Scientist: What surface does the binder cover on this target, a DUF982 domain-containing protein from Mesorhizobium?

Colleague: A largely helical patch that mixes hydrophobic, polar and charged side chains. The structures are models, and each gain, loss or tie in binding is computed rather than measured.

Scientist: The target sequence is: MAFAFSHLQSWRAIKMAAFIPITVYLNHKPTVVASIADAGTALQQPWPLMEKPSRLEAIRMIEECLAGHCSLQAAFAAFKAAASEQGLLK

The starting antibody Fv is: VH: QVQLKESGPGLVAPSQSLSITCTVSGFKLISNAVSWIRQPPGKGLEWLGVILTSGRTHYNSAFLSRLSISKDNSKSQVFLKMNSLQTDDTAIYYCVRVKLTELDVWGAGTTVTVSS VL: DVLMTQTPLSLPVSLGDQASISCRSSQSLLSNNGNTGLEWYLQKPGQSPQLLIYKASNRASGVPDRFSGSGSGTDFTLKINRVEAEDLGLYYCFQTVQSPRTFGGGTKLEIK

Here is the predicted structure of the unmutated complex.
């Protein structure tokens, strides 16, 4: 839908598009993760393996984002990797 | 259940250092950050700083030169150290679990009185 | 630093009244992650503060639905639909968008 893609919308969409919403299955329940805060909320739920280094790294990176000190792309990548490793993406 | 318990010196002389230990249970310090908040008598809440799961800290700039927060993940302890105490540092000191941004579980607080 | 201004400083009410507490920030509290970083805390007499509201309008677990938060940008309101005795105490707004994190000056909800 090109006319809604003004140059200002393009800049915002590029930042938001670096984070493509994903669905994670926590406690047998689909949960849409569309933001860093959503990823943080998902990490606060019980995961199959709570002490996995990848999950702990995702937590660390999201905390720094919430404190204003991160790359959103790197934080989401860490979240996706942790979720994928534990079978939560599909 | 999640609990945080502060243990401090009670009374401290001016110009001395404050050390408070926060012992946590029901969660791991590698999973949640811990923040320190204080409340002077009859006054409002004042955010002092936070220690993140990684061990990285962020401090209130008003205290940056004299405040140190550290932790021992294996002992489930968080430490507050504040140097060069003055009488206006008299307050109740709280350690608090940070969920994402929200301060969801508070310790009961420990009263520190700075008096000569 | 983000200045948080609460009004009123003291709010006398009768039980069953609606109460409304205002919080205004010196900067927008819309964070880069799309959330509004505004929280409300209640400190009952003799107790530690407790979380009431996060993200401007979400009630924390166990908080009665007579509490509601609203607002965006720089202007926020906490409403208590029918004040009960257990609601009395000090209310604080808190911003989580910038370091240092900062509280409002507090509002004392008390009986007329």
């Amino acid at each position: 839908m090109a006319f809604a893609f003004s140059h200002l919308q393009s800049w915002r969409a590029i930042k938001m598009a670096a984070f493509i919403p994903i669905t994670v299955y926590l406690n047998h329940k689909p949960t849409v993760v569309a933001s860093i805060a959503d990823a943080g909320t998902a990490l606060q739920q019980p995961w199959p393996l709570m002490e996995k280094p990848s999950r702990l790294e995702a937590i660390r990176m999201i905390e720094e984002c919430l404190a204003g000190h991160c790359s959103l792309q790197a934080a989401f990548a860490a979240f996706k990797a942790a979720a994928s490793e534990q079978g939560l993406l599909k | 259940q999640v609990q945080l318990k502060e243990s401090g010196p009670g009374l401290v002389a001016p110009s001395q250092s404050l050390s408070i230990t926060c012992t946590v249970s029901g969660f791991k310090l590698i999973s949640n950050a811990v923040s320190w908040i204080r409340q002077p008598p009859g006054k409002g809440l004042e955010w002092l700083g936070v220690i993140l799961t990684s061990g990285r800290t962020h401090y209130n700039s008003a205290f940056l030169s004299r405040l140190s927060i550290s932790k021992d993940n294996s002992k489930s302890q968080v430490f507050l150290k504040m140097n060069s105490l003055q009488t206006d540092d008299t307050a109740i000191y709280y350690c608090v679990r940070v969920k994402l941004t929200e301060l969801d579980v508070w310790g009961a607080g420990t009263t520190v009185t700075v008096s000569s | 630093d983000v200045l948080m201004t609460q009004t009123p400083l003291s709010l006398p009410v009768s039980l069953g009244d609606q109460a409304s507490i205002s919080c205004r920030s010196s900067q927008s509290l819309l964070s880069n992650n799309g959330n509004t970083g505004l929280e409300w805390y209640l400190q009952k007499p003799g107790q530690s503060p407790q979380l009431l509201i996060y993200k401007a309008s979400n009630r924390a677990s166990g908080v009665p639905d007579r509490f509601s938060g609203s607002g965006s940008g720089t202007d926020f309101t906490l409403k208590i639909n029918r004040v009960e005795a257990e609601d009395l105490g000090l209310y604080y707004c808190f911003q989580t968008v910038q370091s240092p994190r900062t509280f409002g000056g507090g509002t004392k909800l008390e009986i007329k």

Colleague: Numbering is sequential along each chain. Binder residues carry HC or LC, for heavy or light chain, and unlabelled residues belong to the target.

Scientist: We begin with HC L100K/T101S and LC R101K. HC L100 packs against G40, T41, Q44 and L66, while HC T101 grazes L66 and LC R101 grazes L66 and A67. What happens?

Colleague: The design is predicted to bind worse than the start, with no reliable placement on the target. Putting lysine's charge on a partly hydrophobic patch may be costly, but the three mutations cannot be separated.

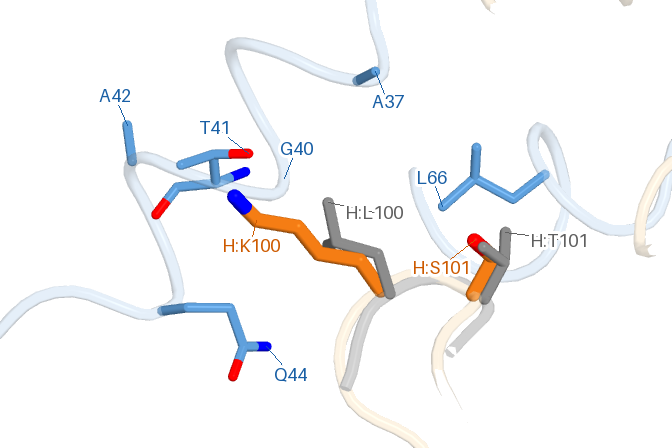
HC L100K/T101S near target G40, T41, Q44 and L66, with old side chains gray, new ones orange and target residues blue. In every panel, a dashed line is a polar contact in that particular model; the discussion ignores those that don't recur across predictions.

Scientist: What about HC T53I/R56L with LC R101Y? HC T53 hydrogen-bonds to E63, HC R56 forms a salt bridge with E64, and LC R101 has those light contacts.

Colleague: It ranks lower, and its pose is uncertain. Stripping polar partners from the glutamates is a plausible cause, although the tyrosine could contribute. The start remains the running best.

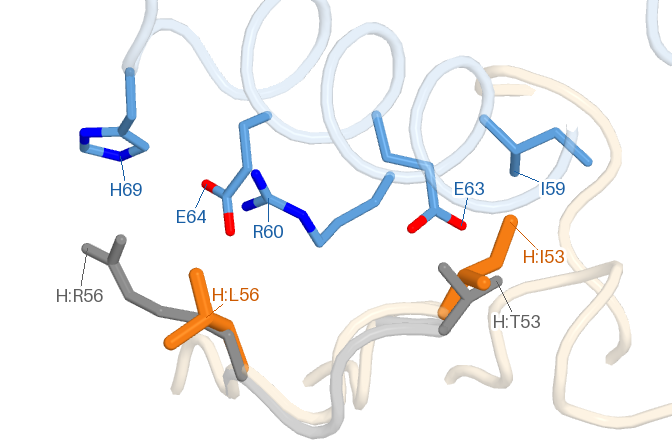
HC T53I/R56L beside target E63 and E64.

Scientist: And HC A33G, where the alanine just brushes E63?

Colleague: Predicted binding is about the same. Glycine also brushes E63, and HC L52 loses its packing on E64. The methyl group seems dispensable, but the mutation is not kept.

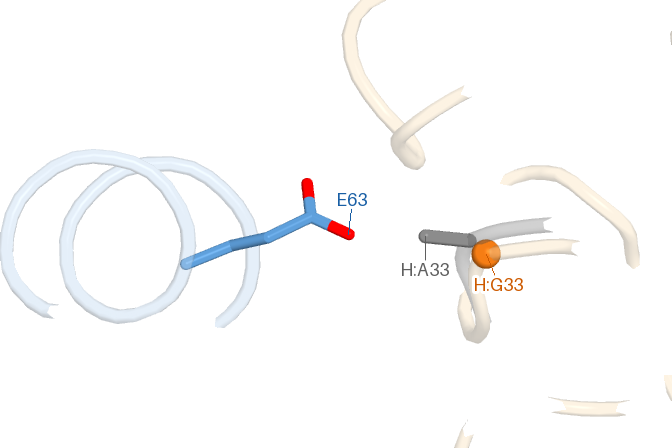
HC A33G beside target E63.

Scientist: Next is HC N32R/K99N. HC N32 lightly touches Q44 and E63, and HC K99 rests against Q44.

Colleague: This pair is predicted to improve binding and becomes the running best. HC R32 packs on Q44, and HC N99 hydrogen-bonds to it. Arginine's reach and asparagine's amide both plausibly suit a glutamine, so neither gets sole credit.

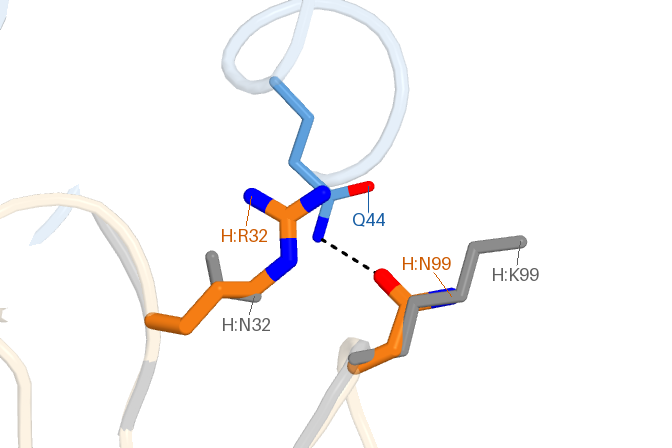
HC N32R/K99N around target Q44.

Scientist: How does HC S54I with LC N33R fare? HC S54 lies against R60, and LC N33 against I36.

Colleague: It comes out far behind in the prediction and is dropped. No convincing pose emerges. Both replacements are bulkier, so crowding at either site is possible.

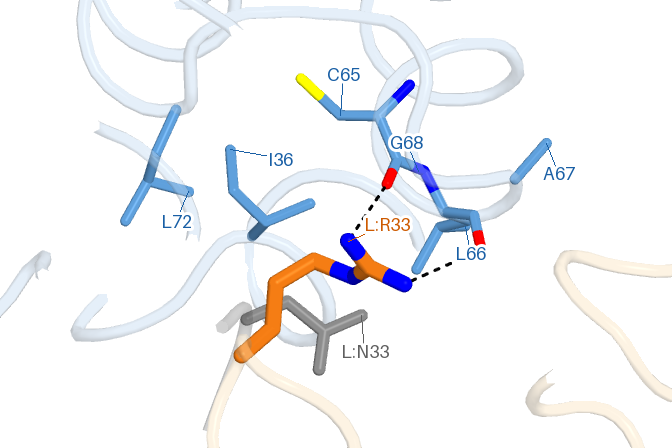
LC N33R near target I36, L66 and L72.

Scientist: Suppose that asparagine against I36 changes alone, as LC N33D?

Colleague: The modelled interaction gets stronger, giving a new running best. The aspartate packs on F19, S35 and I36 and hydrogen-bonds to the backbone of I36 and A37. These two begin a helix, where exposed backbone NH groups typically welcome a negative charge. That could also explain why arginine might be a poor fit.

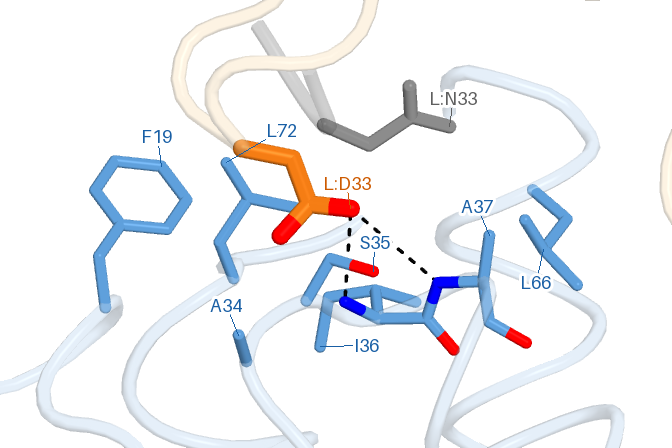
LC N33D beside target F19, S35, I36 and A37.

Scientist: Then LC N32I/D33A/T96L. LC D33 makes those backbone bonds, LC N32 skims K15, F19 and L72, and LC T96 skims L66.

Colleague: It is predicted to bind far worse, without a dependable pose, so we keep the running best. Alanine cannot replace the carboxylate's hydrogen bonds, which makes it a suspect, though not an isolated one.

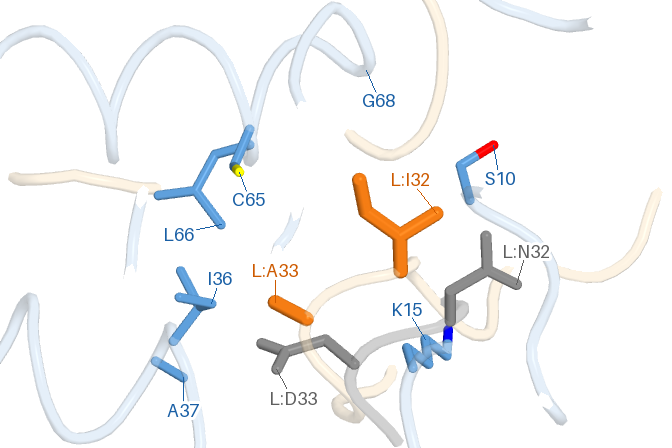
LC N32I/D33A near target K15, I36 and A37.

Scientist: What of HC R56N/H58L? HC R56 has its salt bridge to E64, and HC H58 now hydrogen-bonds to E64 and H69 while packing on H69.

Colleague: The design ranks much lower and is set aside. Its position on the target is unresolved, but losing both the positive charge and the hydrogen-bonding ring probably leaves E64 poorly partnered.

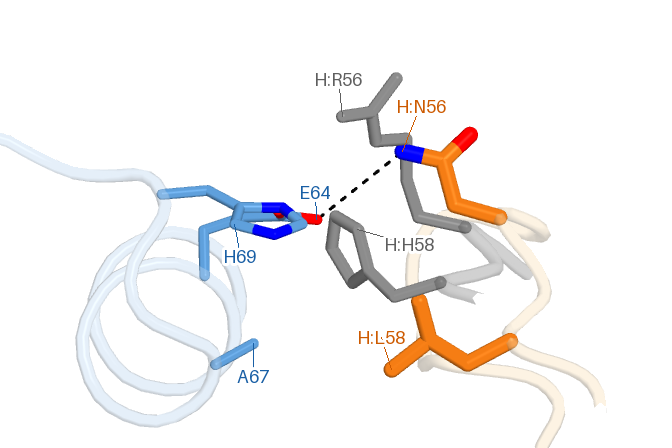
HC R56N/H58L near target E64, A67 and H69.

Scientist: And HC R32A/A33L? The arginine packs on Q44, and the alanine only grazes E63.

Colleague: These mutations are predicted to impair binding severely, and are discarded. There is no trustworthy pose to inspect. Alanine may fall short of Q44, leucine may crowd the region near E63, or both.

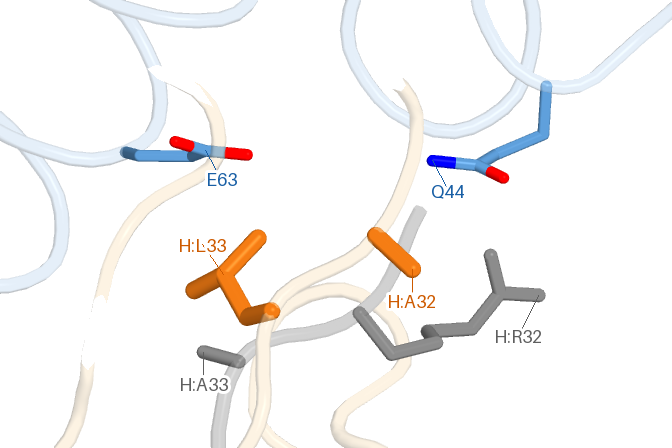
HC R32A/A33L near target Q44 and E63.

Scientist: HC S31 has no consistent contact with the target. What does HC S31F do?

Colleague: It comes out ahead in the prediction and is carried forward. The ring packs on M50, E51 and L56, apparently reaching nonpolar surface that serine could not. Other residues gain packing too: HC I30 on E51, HC T53 on I59 and HC R56 on E64.

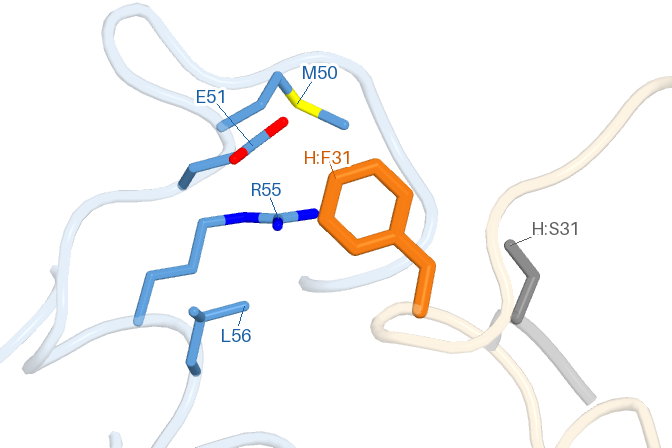
HC S31F beside target M50, E51 and L56.

Scientist: What about LC N32I by itself? The asparagine now just touches L72.

Colleague: The ranking is essentially level, so the running best stands. Isoleucine packs on L72 and HC L100 picks up T41, yet these contacts bring no clear predicted benefit. This tolerance suggests that LC D33A or LC T96L caused the earlier triple's decline.

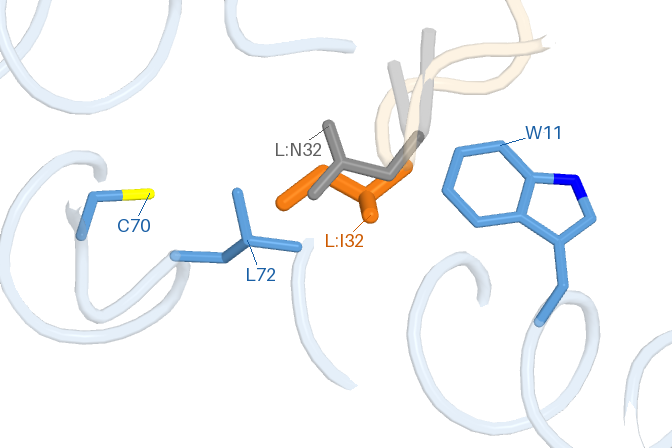
LC N32I near target W11, C70 and L72.

Scientist: Next, HC A33S/H58Y with LC S99I. HC A33 brushes E63, HC H58 at this point packs on H69, and LC S99 brushes A67 and H69.

Colleague: The design is predicted to bind better, and all three mutations join the running best. HC Y58 hydrogen-bonds to E64 and packs on E64, A67 and H69, while LC I99 packs on A67. HC S33 still only brushes E63, and HC R56 loses its packing on E64. A hydrogen-bonding ring and extra nonpolar cover for A67 are likely contributors, though neither is tested alone.

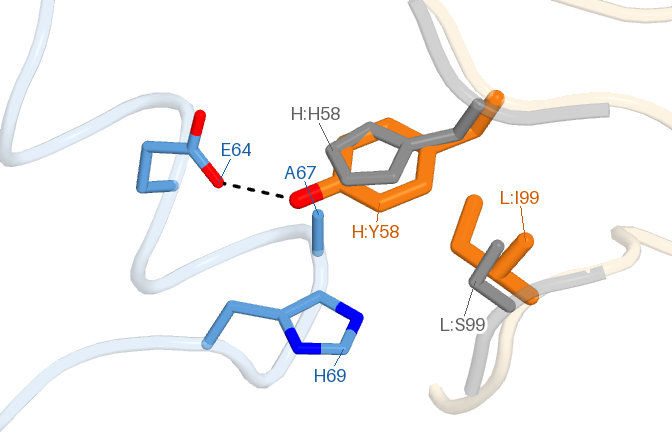
HC H58Y and LC S99I around target E64, A67 and H69.

Scientist: And changing those same positions to HC S33N/Y58I with LC I99Y? The old residues have the contacts you just described.

Colleague: The modelled interaction gets much weaker, with no settled pose, so none is kept. Like leucine before it, isoleucine at HC 58 lacks a ring and a polar group. The larger residues at the other two sites may also fit badly.

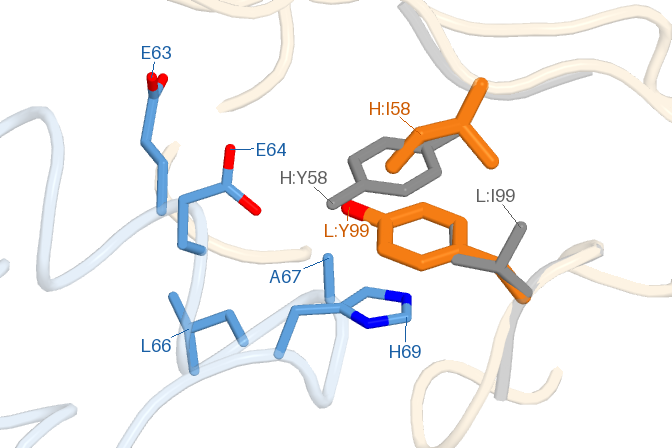
HC Y58I and LC I99Y near target E64, A67 and H69.

Scientist: How about HC L100I? The leucine packs on G40, Q44 and L66.

Colleague: Predicted binding hardly changes, and leucine stays. Isoleucine keeps G40 and Q44 but trades L66 for A37, and HC T101 also loses L66. Either aliphatic shape appears acceptable.

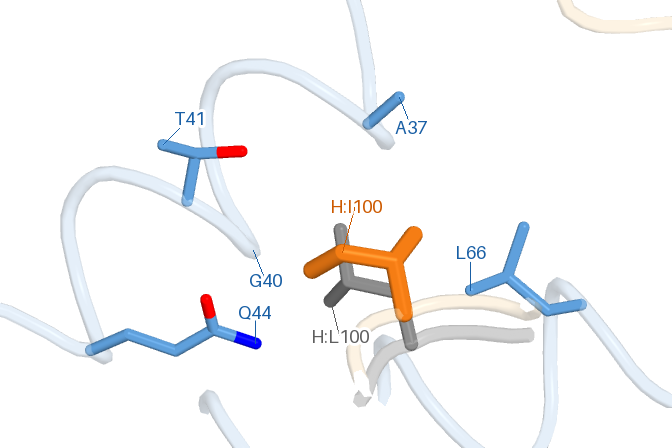
HC L100I among target A37, G40, Q44 and L66.

Scientist: And HC S33G/L52R? The serine grazes E63, and the leucine packs against it.

Colleague: It ranks lower and is not adopted. Glycine still grazes E63, and arginine packs there without forming a salt bridge. HC I30 gains L56, but packing is lost between HC Y58 and A67, HC T101 and L66, and LC D33 and S35. Since glycine was tolerated earlier, the arginine may be what unsettles the interface.

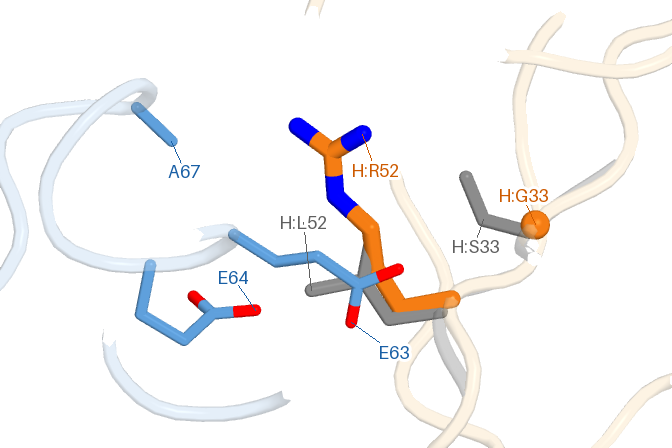
HC S33G/L52R near target E63, E64 and A67.

Scientist: Which design is best overall?

Colleague: The one carrying HC S31F/N32R/A33S/H58Y/K99N and LC N33D/S99I. It is predicted to bind far better than the start, with a confidently modelled interface. Its sequence is: VH: QVQLKESGPGLVAPSQSLSITCTVSGFKLIFRSVSWIRQPPGKGLEWLGVILTSGRTYYNSAFLSRLSISKDNSKSQVFLKMNSLQTDDTAIYYCVRVNLTELDVWGAGTTVTVSS VL: DVLMTQTPLSLPVSLGDQASISCRSSQSLLSNDGNTGLEWYLQKPGQSPQLLIYKASNRASGVPDRFSGSGSGTDFTLKINRVEAEDLGLYYCFQTVQIPRTFGGGTKLEIK

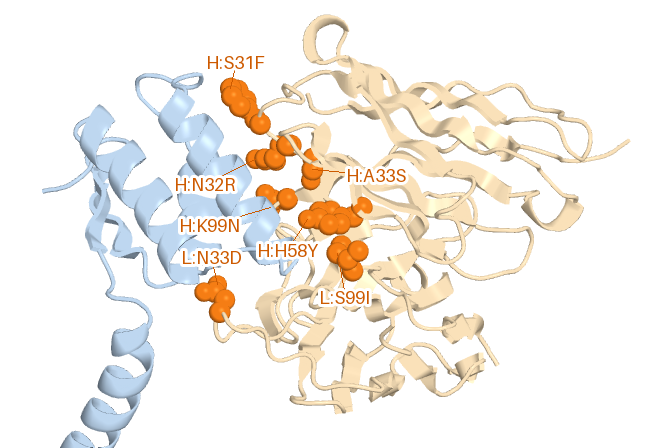
The final complex, with the target pale blue, the binder pale orange and side chains that differ from the start as orange spheres.

Scientist: So what does this target want from a binder?

Colleague: The clearest predicted preferences come from single mutations: a large hydrophobic ring at HC 31 against M50, E51 and L56, and aspartate at LC 33 facing the backbone of I36 and A37. From combined mutations, the predictions favor arginine at HC 32 and asparagine at HC 99 around Q44, a hydrogen-bonding aromatic at HC 58 by E64 and H69, and isoleucine at LC 99 on A67.

They also support keeping leucine or isoleucine at HC 100, and HC L52 and HC T53 against E63. In the final model, HC K28 forms a salt bridge with E51, HC S54 rests on R60, and LC R101 hydrogen-bonds to the backbone of L66.

On the evidence of combinations only, the predictions disfavor positive charge at HC 52, HC 100 or LC 33, residues larger than serine at HC 33, and aliphatic replacements for the polar groups facing E63 and E64.